An arginine projects from a helix of the target, large ribosomal subunit protein uL13 from the Parcubacteria group, offering a positive charge and several hydrogen bond donors. Beside it lie a small hydrophobic patch and a loop carrying histidine, lysine and proline. The binder facing this site is a nanobody. All structures and binding effects described here come from computation, and none has been measured.

Target sequence: MTMARIIHTIDAADKIAGRLASQIAVLLQGKHKPSYQPNIDGGDAVHIENAGKMRFSGKKLEKKVYHRFTGYPGGIRTTRLSELFENRPEHVLRMMVQNMLPKNKLRNGMLKRLSFVKDKK

Starting nanobody: QVQLQESGGGLVQAGGSLRLSCAAAGRTSSIFAVGWFRQAPGKEREFVGTMFSDIKFTYYADSVKGRFIISRDNAKNTVYLQMNSLKPEDTAVYYCAATTGPYLREEGYKYWGQGTQVTVSS

Co-folded model of the target and the binder:
Amino acid sequence: MTMARIIHTIDAADKIAGRLASQIAVLLQGKHKPSYQPNIDGGDAVHIENAGKMRFSGKKLEKKVYHRFTGYPGGIRTTRLSELFENRPEHVLRMMVQNMLPKNKLRNGMLKRLSFVKDKK
Amino acid sequence: QVQLQESGGGLVQAGGSLRLSCAAAGRTSSIFAVGWFRQAPGKEREFVGTMFSDIKFTYYADSVKGRFIISRDNAKNTVYLQMNSLKPEDTAVYYCAATTGPYLREEGYKYWGQGTQVTVSS
């Protein structure tokens, strides 16, 4: 079988979150591989360290606001990126990656291969 | 706007080693990935390997895996291709290329160097 998945451990400290999310999306999809085919889930797994130490470009941390339908039925809330990042940095990165993946049947499998190391500090 | 210049090509005996350099200039902070490609006479250009600009990730074509190593010197804005255990089949013009987005197929690399010749004699 030529579809062996490898695990990429990436330190998120001092990385710009948007670029990092794009890089993670490439790895989860397998777009770095010449054998990539959009209908085959041949991507890799990604483990992220230090998600809380990411940086954001420009003034996004101060200015970005999410109008969230909560990701669940029934609610519209406004949340500042700064608040969400302070409380749930892993969720912020996961959301960003999710929004960069193709909306197809393979998406959930790709997201399951994104994990976070639980050692905070 | 990114400019790339390869150097370090030349003639080398089979089994030998050679290091290519890819110097980047211009808006280098916009580079998402640097790729190495090669084209032998009469053949289509083929992928050699790629490196992301700001995290430790490299990926290599099967034909060079284990023999070629991509590295970089951020202070010099230079990416290197260390080629070890060279074979006559590695003879080609080698190109470095850069993309500013996440599309890593050959057609997504918008900035290309002019190429450097590598010739491996038996």
């Amino acid at each position: 079988m030529t579809m062996a998945r490898i695990i990429h451990t990436i330190d998120a400290a001092d990385k710009i979150a948007g670029r990092l999310a794009s890089q993670i999306a490439v790895l989860l999809q397998g777009k770095h591989k010449p054998s990539y085919q959009p209908n085959i889930d041949g991507g890799d797994a990604v483990h992220i360290e230090n998600a809380g130490k990411m940086r954001f470009s420009g003034k996004k941390l101060e200015k970005k606001v999410y109008h969230r339908f909560t990701g669940y039925p029934g609610g519209i809330r406004t949340t500042r990126l700064s608040e969400l990042f302070e409380n749930r940095p892993e969720h912020v990165l996961r959301m960003m990656v999710q929004n960069m993946l193709p909306k197809n049947k393979l998406r959930n499998g790709m997201l399951k291969r994104l994990s976070f190391v639980k050692d905070k500090k | 706007q990114v400019q790339l210049q390869e150097s370090g090509g030349g003639l080398v005996q089979a089994g030998g080693s050679l290091r290519l350099s890819c110097a980047a200039a211009g808006r280098t902070s916009s580079i998402f990935a640097v790729g190495w490609f090669r084209q032998a006479p009469g053949k289509e250009r083929e992928f050699v390997g790629t490196m992301f600009s700001d995290i430790k990730f490299t990926y290599y074509a099967d034909s060079v895996k284990g023999r070629f190593i991509i590295s970089r010197d951020n202070a010099k804005n230079t990416v290197y291709l260390q080629m070890n255990s060279l074979k006559p089949e590695d003879t080609a013009v080698y190109y470095c290329a850069a993309t500013t987005g996440p599309y890593l197929r050959e057609e997504g690399y918008k900035y290309w160097g002019q190429g450097t010749q590598v010739t491996v004699s038996s």

Numbering runs sequentially along each chain, without an antibody scheme. At the start, that arginine, target R19, forms a salt bridge with binder D54 and hydrogen bonds with binder S29, I31 and S53. Each design is made from, and compared with, the best one so far, called the incumbent.

## Tryptophan at 55

Binder I55, in CDR2, rests against target I10, K15 and Q23. What follows from changing I to W at position 55?

Predicted affinity decreases sharply, and the model finds no reliable binding arrangement. The broad indole ring is probably too large for a space that suits isoleucine.

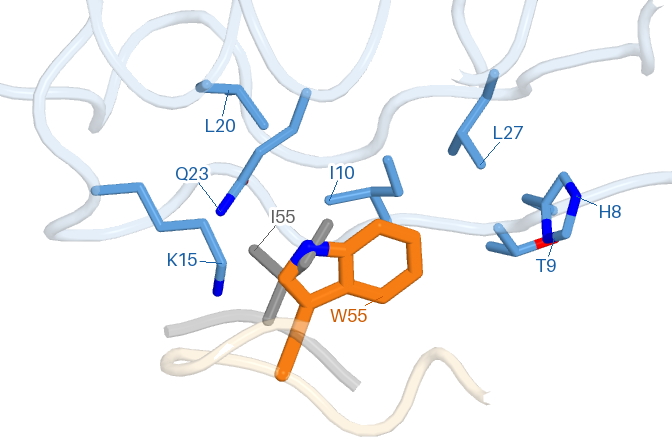
I to W at position 55, with the old side chain in gray, the new one in orange and target residues, including I10, K15 and Q23, in blue. The close-ups each come from a single predicted structure, whose polar contacts are dashed; the text counts only contacts that most of the models share.

## Glycine at 53

In CDR2, binder S53 hydrogen bonds to target R19. How does S to G at position 53 fare?

The prediction is essentially level, so serine stays. Glycine makes no lasting contact, which suggests that the serine's bond adds little while R19 has other partners.

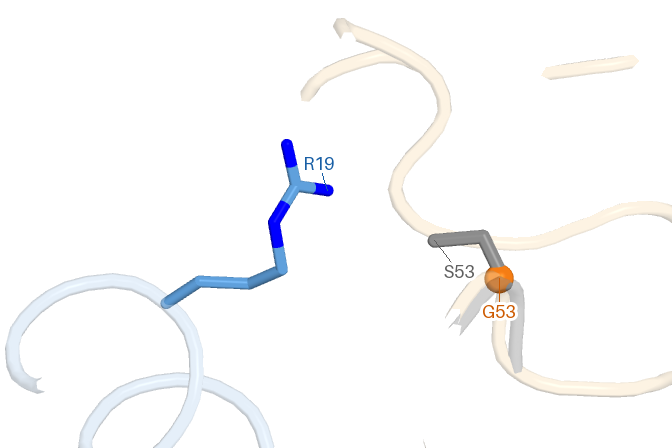
S to G at position 53, beside target R19.

## Tyrosine at 57

Binder F57, also in CDR2, lies against target H8, L27 and H32. What does one added hydroxyl do, with F to Y at position 57?

The design comes out far behind in the prediction, with no dependable pose. The hydroxyl may crowd the site or be costly to bury near a leucine.

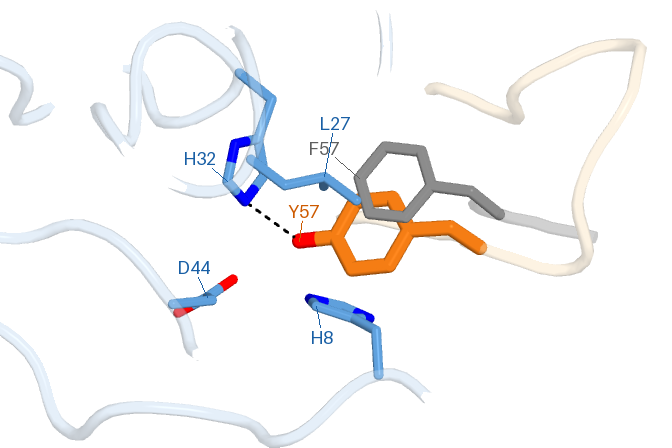
F to Y at position 57, with target H8, L27, H32 and D44.

## Isoleucine at 57 and leucine at 59

Alongside binder F57 and its contacts, Y59 of CDR2 covers target H32, K33 and P34. What if both rings give way to aliphatic chains, F to I at position 57 and Y to L at position 59?

A large decrease in predicted affinity follows, and the nanobody cannot be placed with confidence. Losing a flat surface against the target loop could be responsible, but the two changes cannot be judged separately here.

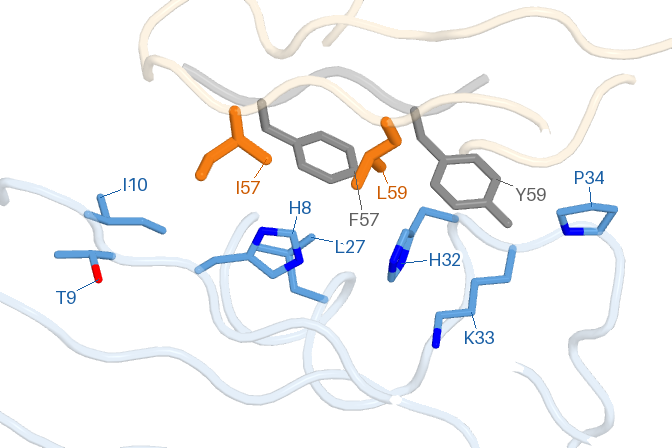
F to I at position 57 and Y to L at position 59, near target H8, L27, H32, K33 and P34.

## Arginine at 59

Suppose only the tyrosine over target H32, K33 and P34 changes. Where does Y to R at position 59 leave the design?

It ends up far behind in the prediction, without a trustworthy pose. Arginine plausibly gives up ring packing against histidine and proline while bringing a positive charge near target K33.

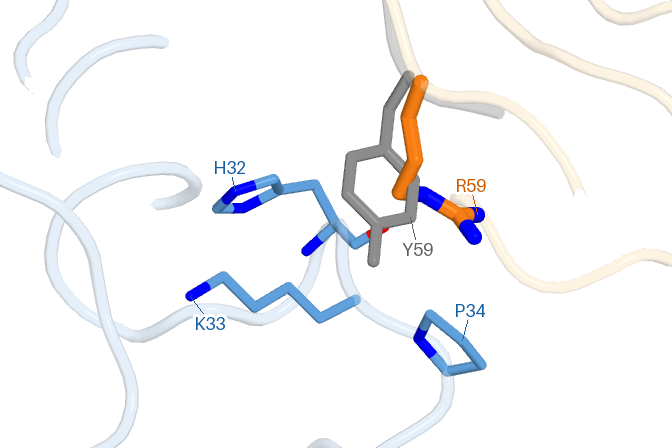
Y to R at position 59, with target H32, K33 and P34.

## Isoleucine at 50

Binder T50, in CDR2, has no consistent contact with the target. Does T to I at position 50 make a difference?

Predicted affinity increases, and this design becomes the incumbent. I50 makes no regular contact here either. Binder S53 gains a backbone hydrogen bond to target Q23, while binder D54 loses its bond to Q23 and binder F32 leaves target V26. These shifts do not clearly explain the gain, though isoleucine may support the loop better.

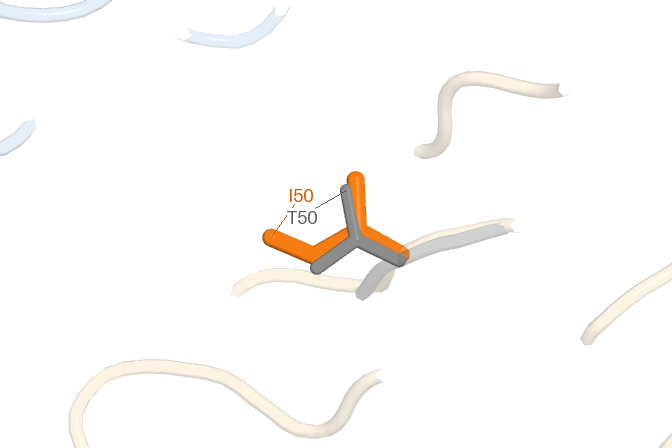
T to I at position 50, with no target residue close enough to draw.

## Tyrosine at 57 alongside I50

With I50 in place, binder F57 still touches target H8, L27 and H32. How does F to Y at position 57 do in this setting?

It comes out behind in the prediction and is dropped. Tyrosine keeps those contacts and adds hydrogen bonds to target H32 and D44, but binder S53 loses its bond to target Q23, and binder I55 parts from target K15. Despite some extra packing elsewhere, the longer side chain may displace CDR2 at a cost that new bonds do not repay.

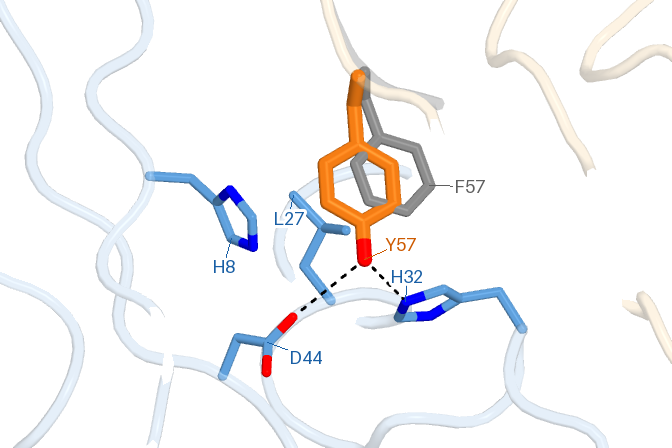
F to Y at position 57, among target H8, L27, H32 and D44.

## Tyrosine at 53

Binder S53 now bonds to both R19 and Q23 of the target. What happens with S to Y at position 53?

Predicted affinity hardly moves, and the incumbent stands. Tyrosine finds no stable contact, while binder D54 regains its bond to target Q23. With both glycine and tyrosine tolerated, this side chain seems to matter little.

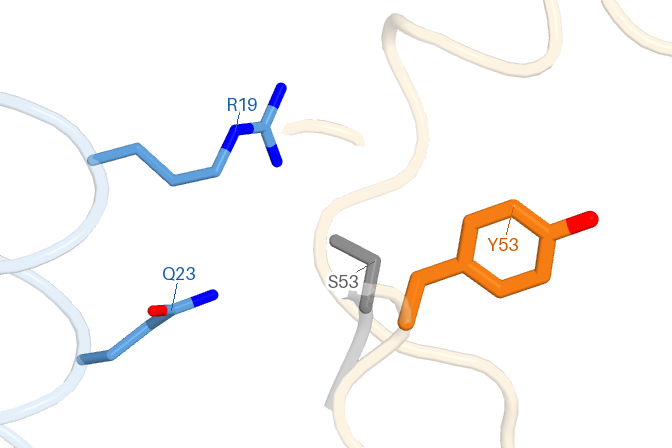
S to Y at position 53, near target R19 and Q23.

## Alanine at 57

The ring of binder F57 spans target H8, L27 and H32. What comes of trimming it to a methyl group, F to A at position 57?

The design comes out ahead in the prediction and takes over as incumbent. Alanine still reaches H8 and L27, though not H32. Binder F32 picks up target V26, binder F52 target H32, and binder Y59 target I6, while binder I55 loses target K15. A small residue probably lets its neighbors settle closer.

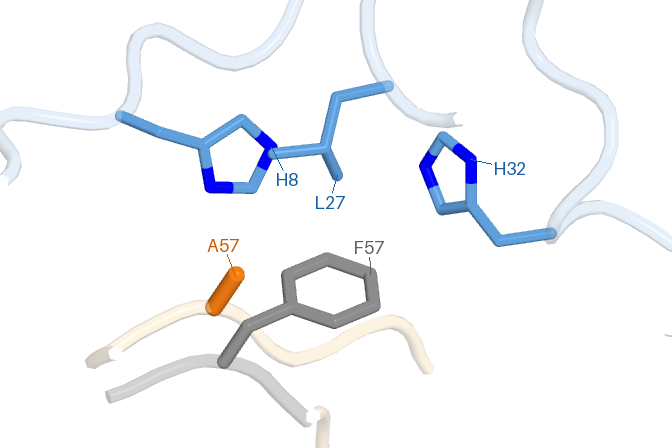
F to A at position 57, with target H8, L27 and H32.

## Alanine at 99 and aspartate at 103

Neither T99 nor Y103, in the binder's CDR3, holds a contact with the target. What is the effect of T to A at position 99 together with Y to D at position 103?

Predicted affinity increases, and both changes carry forward. Neither new residue engages the target, but binder F32 gains a backbone hydrogen bond to target Q23. Loop shape, or added negative charge facing a basic protein, might contribute; neither change can be credited alone.

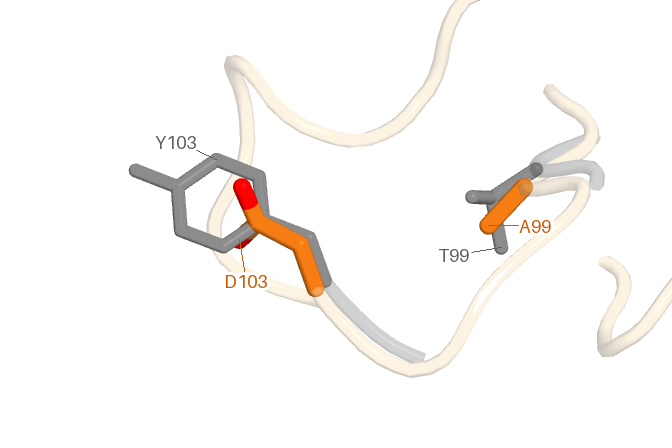
T to A at position 99 and Y to D at position 103, with no target residue near enough to show.

## Phenylalanine at 57

Binder A57 sits against target H8 and L27. With CDR3 altered, how does A to F at position 57 turn out?

The prediction puts it far behind. The ring reaches target H32 again, but binder I50 loses a contact it has by now made with that histidine, and binder F32 loses its backbone bond to target Q23. Bulk here appears to disturb the surrounding fit.

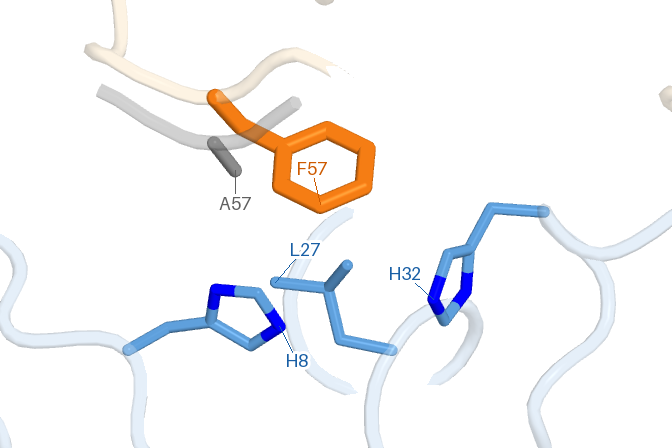
A to F at position 57, beside target H8, L27 and H32.

## Tyrosine at 58 and glutamine at 102

Binder T58 in CDR2 grazes target H8, and P102 in CDR3 brushes target S22 and V26. What about T to Y at position 58 with P to Q at position 102?

The design roughly ties with the incumbent in the prediction, and neither change is kept. Glutamine packs against S22 and V26, while tyrosine only skims target I6 and H8. Binder F32 loses its backbone bond to target Q23, perhaps offsetting the new packing.

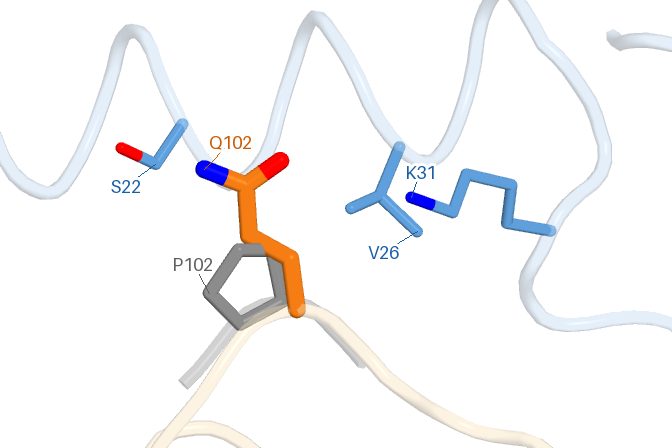
P to Q at position 102, with target S22, V26 and K31.

## Histidine at 57

The methyl of binder A57 meets target H8 and L27. How does a polar ring compare, with A to H at position 57?

Predicted affinity decreases steeply, and no convincing pose emerges. Crowding would fit the other results at this position, and burying polar atoms may add to the cost.

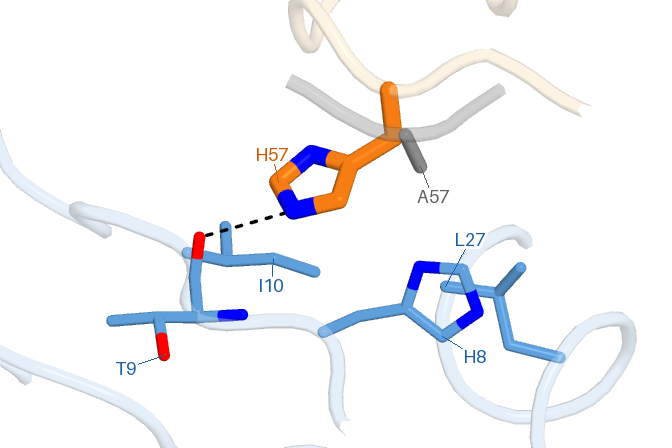
A to H at position 57, near target H8, T9, I10 and L27.

## Glutamate at 104

From CDR3, binder L104 leans on target H32. What does a negative charge bring, through L to E at position 104?

This design falls far behind in the prediction, and its placement is uncertain. Although target K31 is nearby, glutamate likely sacrifices nonpolar packing and pays to shed its water.

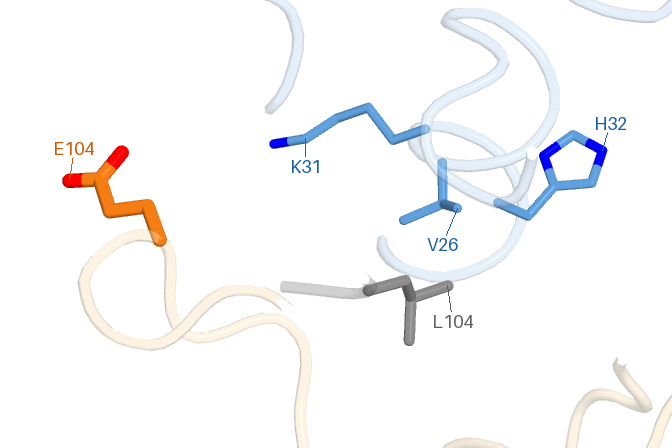
L to E at position 104, laid onto the incumbent's pose, with target V26, K31 and H32.

## Isoleucine at 32

Binder F32, in CDR1, covers target S22, Q23 and V26 and has a backbone bond to Q23. What results from F to I at position 32?

There is a large decrease in predicted affinity. Isoleucine scarcely reaches S22 and Q23, and binder S53 loses its backbone bond to Q23. New contacts elsewhere, including binder L104 with target V26, do not compensate. The helix seems to need the ring's reach and breadth.

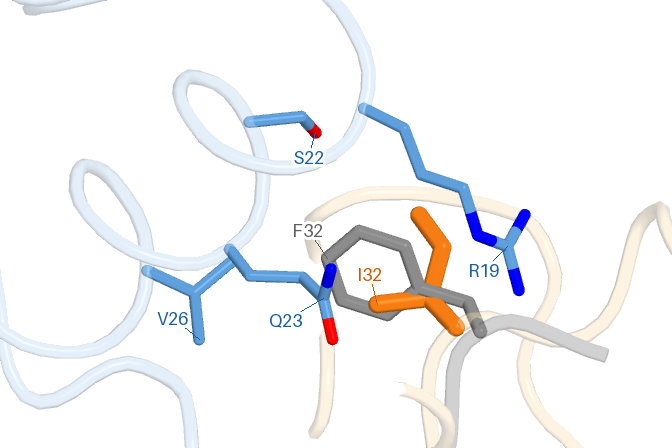
F to I at position 32, with target R19, S22, Q23 and V26.

## What the predictions favor

The best design carries T to I at position 50, F to A at position 57, T to A at position 99 and Y to D at position 103. It comes out far ahead of the starting nanobody in the prediction, with a confidently modelled interface.

Final nanobody: QVQLQESGGGLVQAGGSLRLSCAAAGRTSSIFAVGWFRQAPGKEREFVGIMFSDIKATYYADSVKGRFIISRDNAKNTVYLQMNSLKPEDTAVYYCAAATGPDLREEGYKYWGQGTQVTVSS

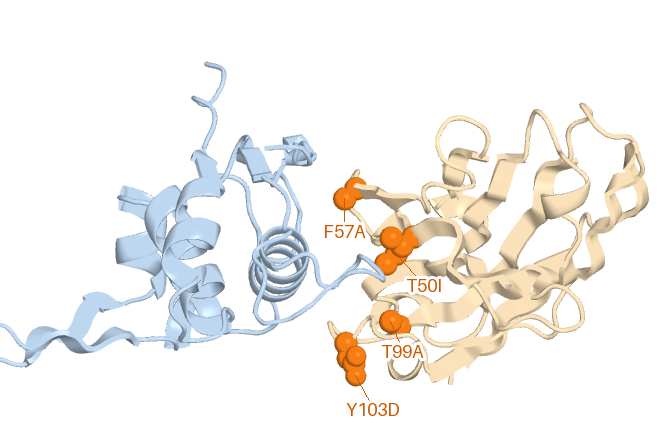
The whole final complex, with the target in pale blue, the binder in pale orange and side chains that differ from the start as orange spheres.

In the favored design, target R19 is held by a salt bridge from binder D54 and backbone bonds from S29 and I31. Aromatic binder residues F32 and F52 cover the helix, while Y59 and F47 meet the loop around target P34. Binder I55 lies against target I10 and Q23, and binder I50 and L104 against target H32.

The predictions favor rings at binder positions 32 and 59, aliphatic side chains at 50, 55 and 104, a small alanine at 57, and A99 with D103 as a pair. Position 53 is permissive. They argue against rings at 57, even one that adds hydrogen bonds, and against tryptophan at 55, isoleucine at 32, arginine at 59 and glutamate at 104.